Nanobody variants against an ArsR family transcriptional regulator

The surface this nanobody covers on its target, a bacterial ArsR family transcriptional regulator, is built from helices, strands and the loops beside them. It mixes aliphatic and aromatic side chains with polar groups and lysines.

Target sequence: MGATKAYEFSTTENRLAKYAKALAHPARIAILKLLAKKATCQCGDIVEELPLSQSTVSQHLKELKEAGLIKGEIEGAKVCYCIDEKEWKQAQAWINKLFDTYNGGSNCC

Starting nanobody: EVQLVESGGGLVKPGGSLRLSCAASGFTFSSSIMAWFRQAPGKEREFVSAITFDDLIAYADSVKGRFTISRDNAKNSLYLQMNSLRAEDTAVYYCAAARGWVVNLGEEPRDVWGQGTLVTVSS

Backbone model:
């Protein structure tokens, strides 16, 4: 007779899932790639670099910010977004750890 | 069509209060950056306050602590609560919306403006 454990999710699993959900859209990947190429917070014209409407870009920026991957700054009528470096490194580490749990070495199919 | 309609302007004594409203239509209000600007007679239009779709807020130094910007996405409305009004606050107040997520409202040809509402602060 086997033992049954209560099922719960760790803080790491929940945060990893949040990052994965934020990454689960090609537009958000494209936005992150644009922001990651810049040395400073990117102000202005992300809409003009992507084939997306303003409302679509705004929603994706909100999703990325809520997940913690980017941060926003405002000064007067000037708004800038950039990678949150601490959260970015954290997401990288947890995603790498997830992938590292599978070592390979057996053929499937 | 994109439209912004301001209301709530009027005559008020120094030290008084007034609440401006801006009704928006024709675009996705909840995804937009909204701002208030004002123009006093003989002066250039100046920034008053802005609020983003993700709740970043800015104020001009001259209004900090006296003015409060807010938005109600359910009503597609932008507000400006103006307290402790002074004679130098006399101006036409304009609601503005960015047509992109572009930061420099008032400098882009694509930005949308209301017709303005007059606020007069006088004894």
């Amino acid at each position: 007779m086997g033992a049954t454990k209560a099922y719960e999710f760790s803080t790491t699993e929940n945060r990893l899932a949040k990052y994965a959900k934020a990454l689960a859209h090609p537009a958000r990947i494209a936005i992150l790639k644009l922001l990651a190429k810049k040395a400073t917070c990117q102000c202005g014209d992300i809409v003009e670099e992507l084939p997306l409407s303003q409302s679509t870009v705004s929603q994706h920026l909100k999703e990325l910010k809520e997940a913690g991957l980017i941060k926003g700054e405002i000064e007067g009528a000037k708004v800038c977004y950039c990678i949150d470096e601490k959260e970015w490194k954290q997401a990288q580490a947890w995603i790498n750890k997830l992938f590292d749990t599978y070592n390979g070495g057996s053929n499937c199919c | 069509e994109v439209q912004l309609v301001e209301s709530g302007g009027g005559l008020v004594k120094p030290g008084g209060s007034l609440r401006l409203s801006c009704a928006a239509s024709g675009f996705t209000f909840s995804s937009s950056i909204m701002a208030w600007f004002r123009q006093a007679p003989g002066k250039e239009r100046e920034f008053v306050s802005a609020i983003t779709f993700d709740d970043l807020i800015a104020y001009a130094d001259s209004v900090k602590g006296r003015f409060t910007i807010s938005r109600d996405n359910a009503k597609n409305s932008l507000y400006l609560q103006m307290n402790s009004l002074r004679a130098e606050d006399t101006a036409v107040y304009y609601c503005a919306a960015a047509r992109g997520w572009v930061v420099n409202l008032g400098e882009e040809p694509r930005d949308v403006w209301g017709q303005g509402t007059l606020v007069t602060v006088s004894s």

The target's helical part includes Ile46, Val47 and the stretch from Gln54 to Lys65. Its strands contribute Gly72 to Ile74, Lys78, Val79 and Tyr81, and its loops supply Cys43 to Asp45 and Ala77. Numbering is sequential along each chain, with no antibody scheme applied.

Structures and binding changes alike are computed predictions, not measurements. Each step makes one or two mutations in the incumbent, the best nanobody so far, and is compared with it.

1. The Gly100Pro variant, built from the starting design, is predicted to be the weaker binder. This CDR3 glycine only grazes target Gln54, and with proline the nanobody cannot be placed reliably. Proline restricts the backbone and removes its amide hydrogen, so the cost may lie in loop shape.

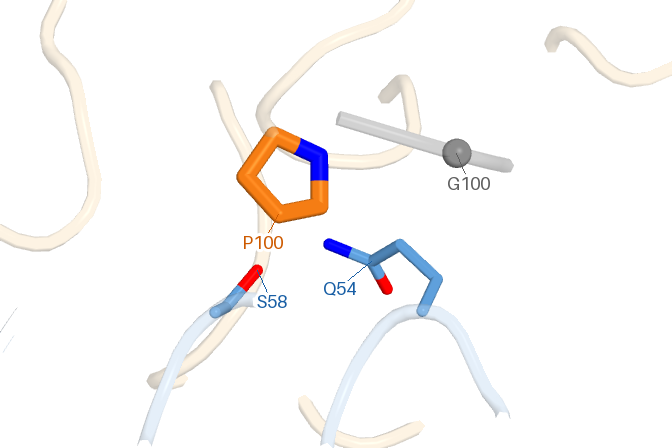
Gly100Pro overlaid on the earlier pose, with the old residue gray, the new one orange, and target Gln54 and Ser58 blue. Each close-up shows one of several predicted models, with close polar atoms joined by dashes; the text goes by what most predictions agree on, which may be fewer bonds.

2. Once Ala58Met is in the sequence, predicted affinity is much lower. The CDR2 alanine rests against target Ile74 and Gly76, whereas the methionine variant has no dependable binding mode. A methyl group lying this close to the target probably leaves little room for a longer side chain.

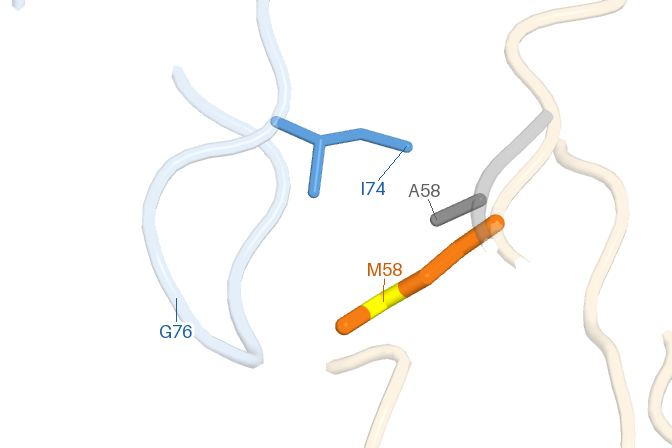
Ala58Met beside target Ile74 and Gly76.

3. Trp101Tyr comes in as a predicted improvement on the incumbent and is carried forward. The CDR3 tryptophan lies against target Gly44, Ile46, Val47, Leu61 and Tyr81. Tyrosine keeps the hydrophobic partners, adds target Asp45, Val57 and Ser58, and hydrogen bonds to the Gly44 backbone, while its own main chain bonds to target Gln54. A smaller ring with a polar tip seems to suit this site, outweighing the lost contact between binder Phe53 and target Lys62.

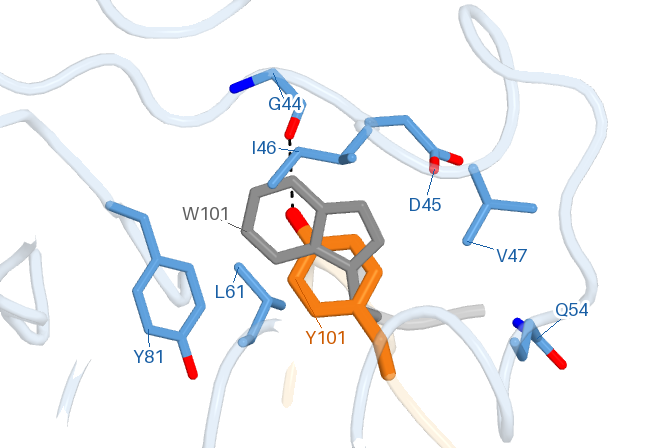
Trp101Tyr among target Gly44, Ile46, Val47, Gln54, Leu61 and Tyr81.

4. Leu105Tyr leads to a large loss of predicted affinity. In CDR3, Leu105 forms a main-chain hydrogen bond with the backbone of target Ala77 and leans on target Val79. No convincing complex emerges with tyrosine, whose rigid ring may be too bulky to let the two backbones meet.

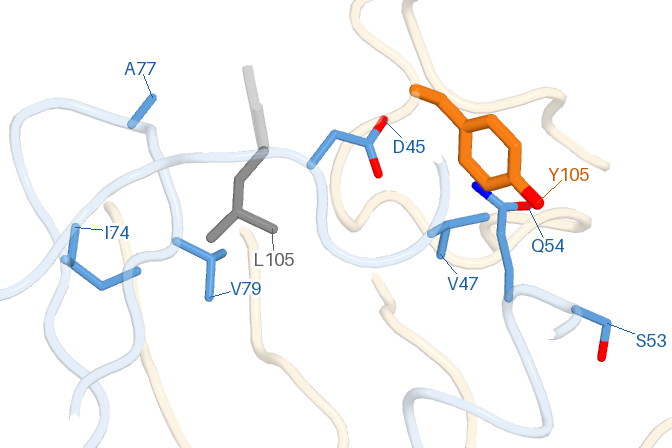
Leu105Tyr overlaid on the earlier pose, with target Ile74, Ala77 and Val79 among the residues drawn.

5. The likely effect of Tyr101Trp with Val102Leu is that modelled binding gets weaker. Restoring tryptophan removes the hydroxyl that bonds to target Gly44, while binder Val102 only brushes target Gln54 and Val79. The variant's placement is uncertain. The loss agrees with step 3, though the leucine's share cannot be separated.

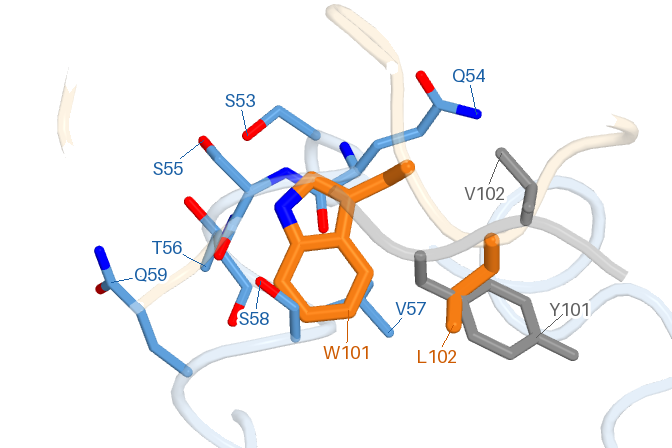
Tyr101Trp and Val102Leu overlaid on the earlier pose, beside target Ser53 through Gln59.

6. With Val103Ala and Leu105Lys, binding is expected to fall far below the incumbent's. Binder Val103 touches target Asp45 and pairs its backbone with that of target Val79, which Leu105 also contacts. The variant has no trustworthy pose. Trimming one nonpolar side chain and charging another could unsettle this stretch of CDR3, but neither can be blamed alone.

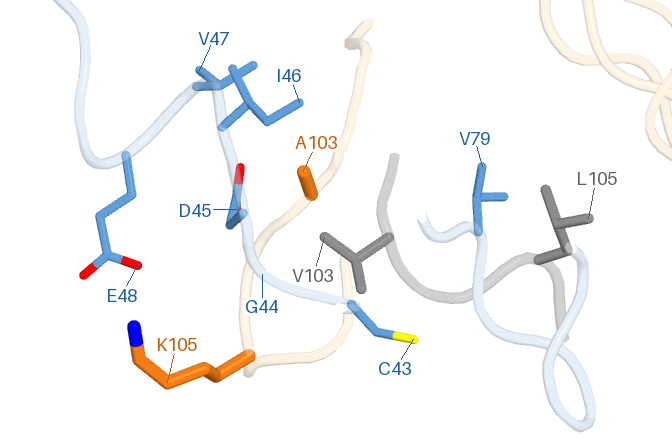
Val103Ala and Leu105Lys overlaid on the earlier pose, near target Cys43 through Glu48 and Val79.

7. Built from the incumbent, the Asn104Leu variant is predicted to be a much weaker binder. Asn104 makes only glancing contact with target Ala77 and Lys78, yet the leucine variant cannot be positioned with confidence. The contacts do not explain this; the asparagine may help shape CDR3 between its backbone-bonded neighbours.

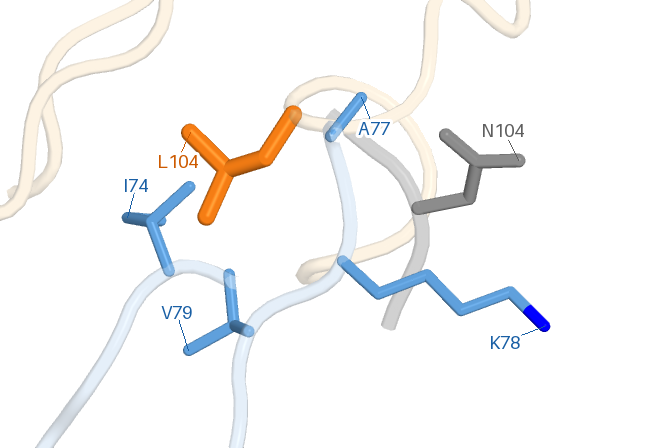
Asn104Leu overlaid on the earlier pose, near target Ile74, Ala77, Lys78 and Val79.

8. Once Thr52Phe is in place, computed affinity is far lower. This CDR2 threonine just reaches target Val79, and phenylalanine leaves the binding mode unresolved. A light contact need not mean spare room, and the ring may crowd either the target or the nanobody's own loops.

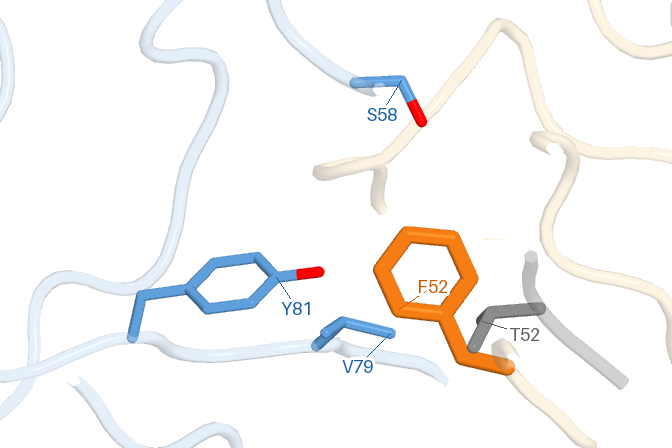
Thr52Phe with target Ser58, Val79 and Tyr81.

9. Ser31Leu with Val103Ser registers as a predicted improvement, and both mutations are carried forward. In CDR1, Leu31 keeps the backbone hydrogen bond to target Ser58 and now lies against Ser58 and Gln59. Ser103 preserves valine's contact with target Asp45 and its backbone bond to Val79. Binder Tyr101 also gains a main-chain bond to target Ser58. Better coverage of the helix is a plausible cause, but neither mutation is tested alone.

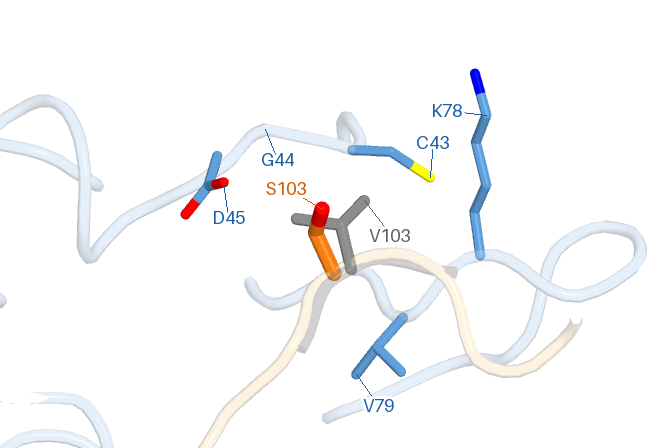
Val103Ser beside target Cys43, Gly44, Asp45, Lys78 and Val79.

10. Pro109Tyr gives a large drop in predicted affinity. Neither residue at this CDR3 position contacts the target consistently, but the pose shifts. Binder Tyr101 loses its bonds to the backbones of target Gly44 and Gln54, and binder Leu56 leaves target Tyr81. New contacts, from binder Leu31 to target Ser55 and from framework Phe47 to target Gly76 and Ala77, do not compensate. The proline presumably helps set the loop's conformation.

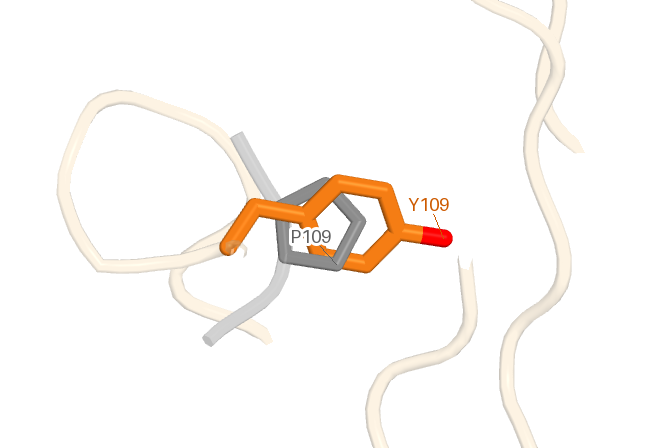
Pro109Tyr, with the earlier binder overlaid on the new pose and no target residue close enough to draw.

11. The expected effect of Leu31His with Leu105Asn is much weaker binding. In the incumbent, Leu31 covers target Ser58 and Gln59, and Leu105 covers target Ala77 and Val79. With both made polar, no reliable arrangement is found. Lost nonpolar packing is a reasonable guess, though how the cost divides is unknown.

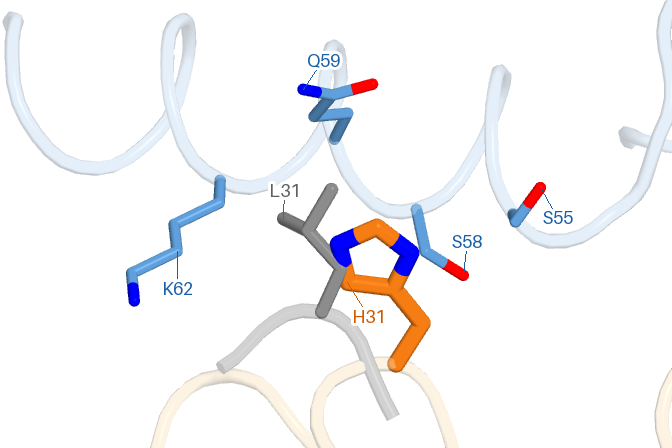
Leu31His beside target Ser55, Ser58, Gln59 and Lys62.

12. With Leu56Glu, binding is expected to decrease sharply. This CDR2 leucine sits on target Gly72, Ile74 and Tyr81, and the glutamate variant has no well-defined position. A carboxylate here would probably give up water to lie on a largely nonpolar patch of the strands, with little in return.

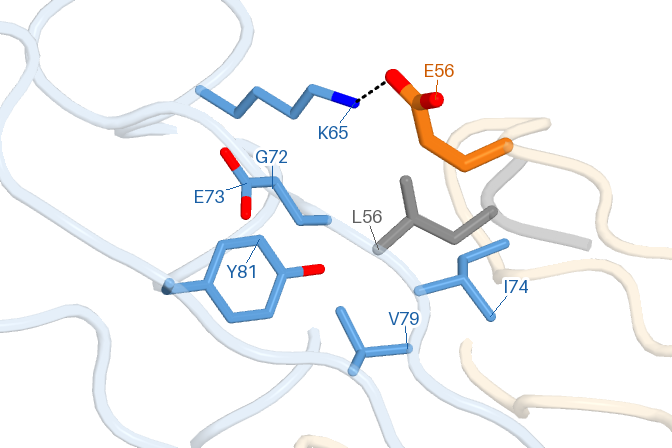
Leu56Glu with target Lys65, Gly72, Glu73, Ile74, Val79 and Tyr81.

13. The Arg110Phe variant is predicted to be a much stronger binder and becomes the incumbent. Neither side chain at this CDR3 position makes lasting contact with the target, so direct contacts cannot explain the gain. Elsewhere, binder Ala58 and Leu105 now meet target Ile74, and Tyr101 adds a hydrogen bond to the backbone of target Ile46. Phenylalanine may support a loop conformation that seats the interface better.

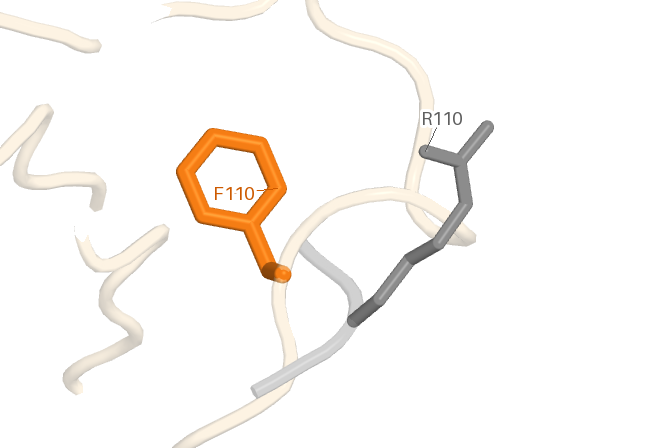
Arg110Phe, with the earlier binder overlaid on the new pose and no target residue within drawing range.

14. Once Leu31Val is in the sequence, predicted affinity is about unchanged, and the incumbent keeps its leucine. Valine retains both the packing and the backbone hydrogen bond at target Ser58, while exchanging target Gln59 for Ser55. Either aliphatic side chain appears to cover this helix adequately.

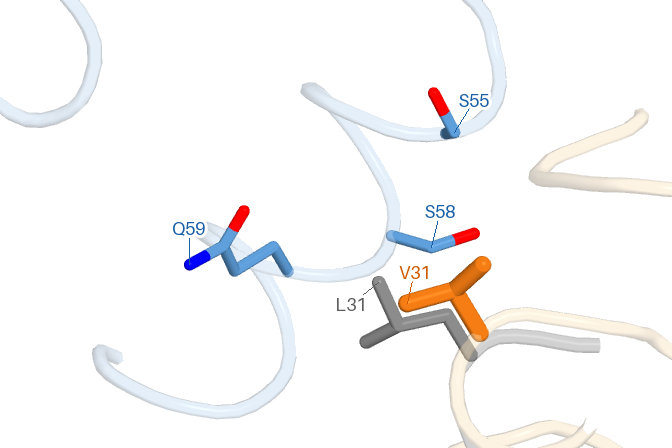
Leu31Val beside target Ser55, Ser58 and Gln59.

15. Asp54Lys with Leu105Ile comes out as a large predicted regression. In CDR2, Asp54 forms a salt bridge and a backbone hydrogen bond with target Lys65, and also bonds to target Tyr81. Binder Leu105 lies across target Ile74, Ala77 and Val79. The variant yields no credible pose. Repulsion between lysines is an obvious suspect, but every other variant replacing Leu105 has also fared badly, so isoleucine may contribute.

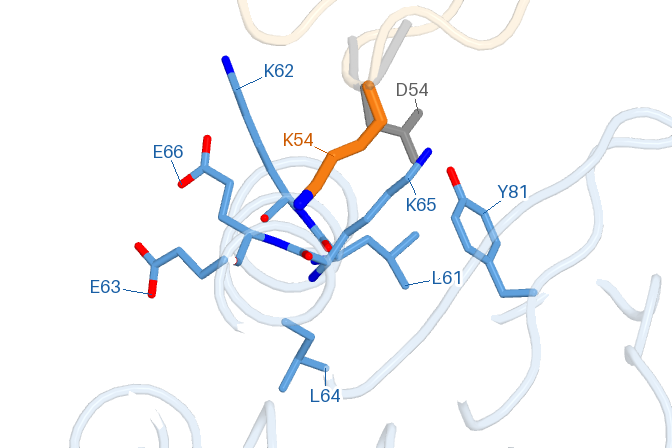
Asp54Lys overlaid on the earlier pose, near target Leu61 through Glu66 and Tyr81.

16. Tyr101Pro with Ser103Met brings a steep loss of predicted affinity. Proline touches target Val47, Gln54, Val57 and Ser58, but forfeits tyrosine's hydrogen bonds and its reach to Ile46, Leu61 and Tyr81. Met103 keeps the backbone bond to target Val79 and moves from Asp45 to Gly44, while binder Leu31 loses its bond to target Ser58. The contacts point toward the proline, although the pair does not isolate it.

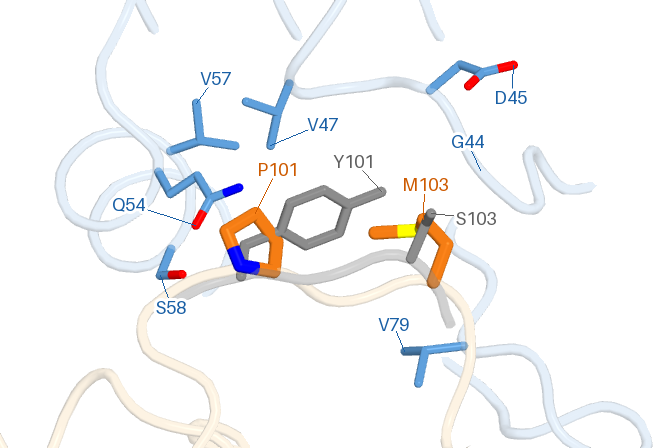
Tyr101Pro and Ser103Met with target Gly44, Asp45, Val47, Gln54, Val57, Ser58 and Val79.

17. The predicted effect of Phe53Asn with Ala58Val is that binding gets far weaker. In CDR2, Phe53 lies against target Ser58 and Leu61; asparagine hydrogen bonds to that serine but gives up the leucine. Binder Val58 touches target Ile74, as alanine does. Binder Asp54 picks up target Lys62, and Leu31 stops packing against target Ser58. Polar bonds may be a poor exchange for the ring, or valine may be too bulky.

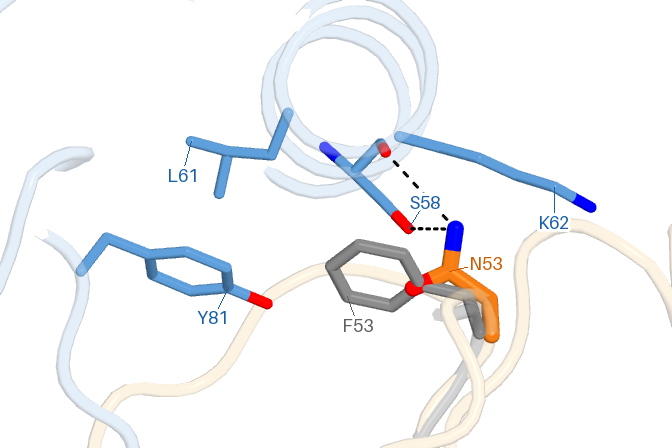
Phe53Asn beside target Ser58, Leu61, Lys62 and Tyr81.

18. With Arg99Phe and Tyr101His, binding is expected to decrease. CDR3 position 99 only skims target Ser55 with either side chain. His101 keeps the main-chain bonds to target Gln54 and Ser58 and much of the packing, and adds Val79, but loses Gly44, Asp45 and Ile46. Binder Leu31 and Thr52 gain contacts with target Ser55 and Val79, respectively. The shorter ring probably cannot span the site, though Phe99 may share the cost.

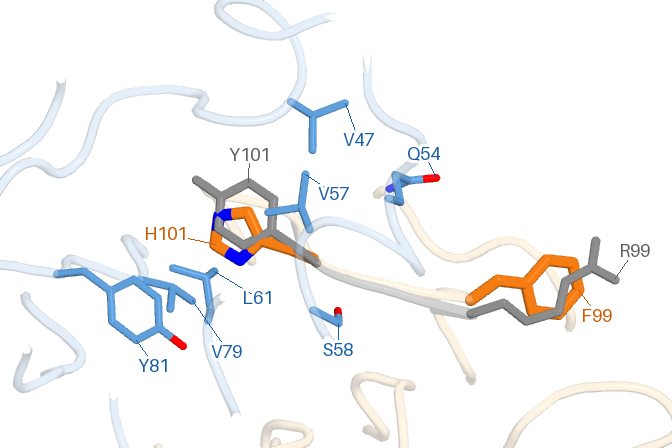
Tyr101His and Arg99Phe with target Val47, Gln54, Val57, Ser58, Leu61, Val79 and Tyr81.

19. The Ser103His variant is predicted to be neither appreciably stronger nor weaker, so serine stays. Histidine keeps the contact with target Asp45 and the backbone bond to Val79, and also touches Gly44. Since valine, serine, methionine and histidine all preserve that bond, this position seems to work mainly through its main chain.

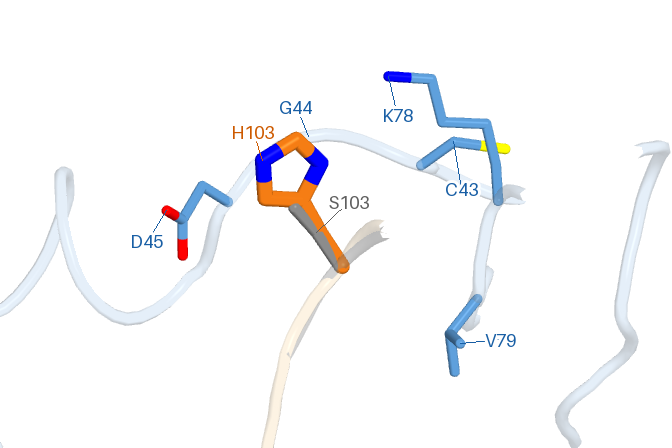
Ser103His beside target Cys43, Gly44, Asp45, Lys78 and Val79.

The best design of the series is the incumbent from step 13, carrying Ser31Leu, Trp101Tyr, Val103Ser and Arg110Phe. Its interface is modelled with confidence, and its predicted binding is far stronger than the starting design's.

Final nanobody: EVQLVESGGGLVKPGGSLRLSCAASGFTFSLSIMAWFRQAPGKEREFVSAITFDDLIAYADSVKGRFTISRDNAKNSLYLQMNSLRAEDTAVYYCAAARGYVSNLGEEPFDVWGQGTLVTVSS

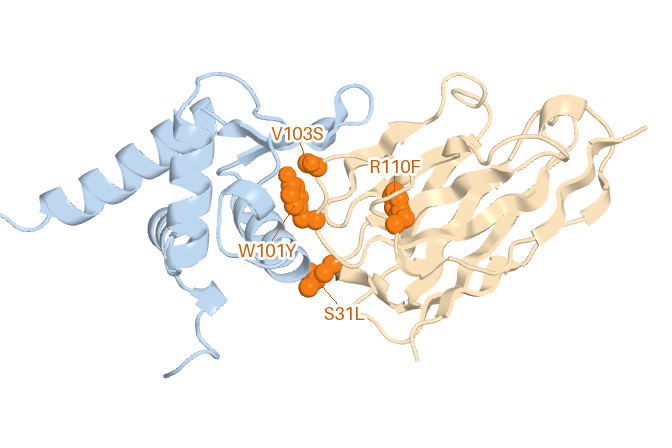
The whole final complex, with the target pale blue, the binder pale orange and the side chains that differ from the start as orange spheres.

Against this target, the predictions favor a binder centred on tyrosine at 101. Its ring lies among target Ile46, Val47, Val57, Leu61 and Tyr81, its hydroxyl reaches the backbones of Gly44 and Ile46, and its main chain bonds to Gln54 and Ser58. Further along CDR3, positions 103 and 105 pair with the backbones of target Val79 and Ala77. Position 103 accepts serine or histidine about equally, whereas leucine is favored at 105.

In CDR2, the favored set is Phe53 against target Leu61, an acidic Asp54 facing target Lys65, and nonpolar Leu56 and small Ala58 on the target's strands, although the evidence for 53 and 54 comes from paired mutations. In CDR1, leucine or valine serves at 31. Away from the contact surface, Pro109 and Phe110 are favored, probably for their effect on loop shape.

The predictions argue against bulky replacements at binder positions 52, 58 and 105, negative charge at 56, proline at 100 and leucine at 104. From paired mutations, and so less firmly, they also disfavor lysine at 54 and proline or histidine at 101. Residues with little or no target contact deserve care too, since changing them can move predicted binding a long way in either direction.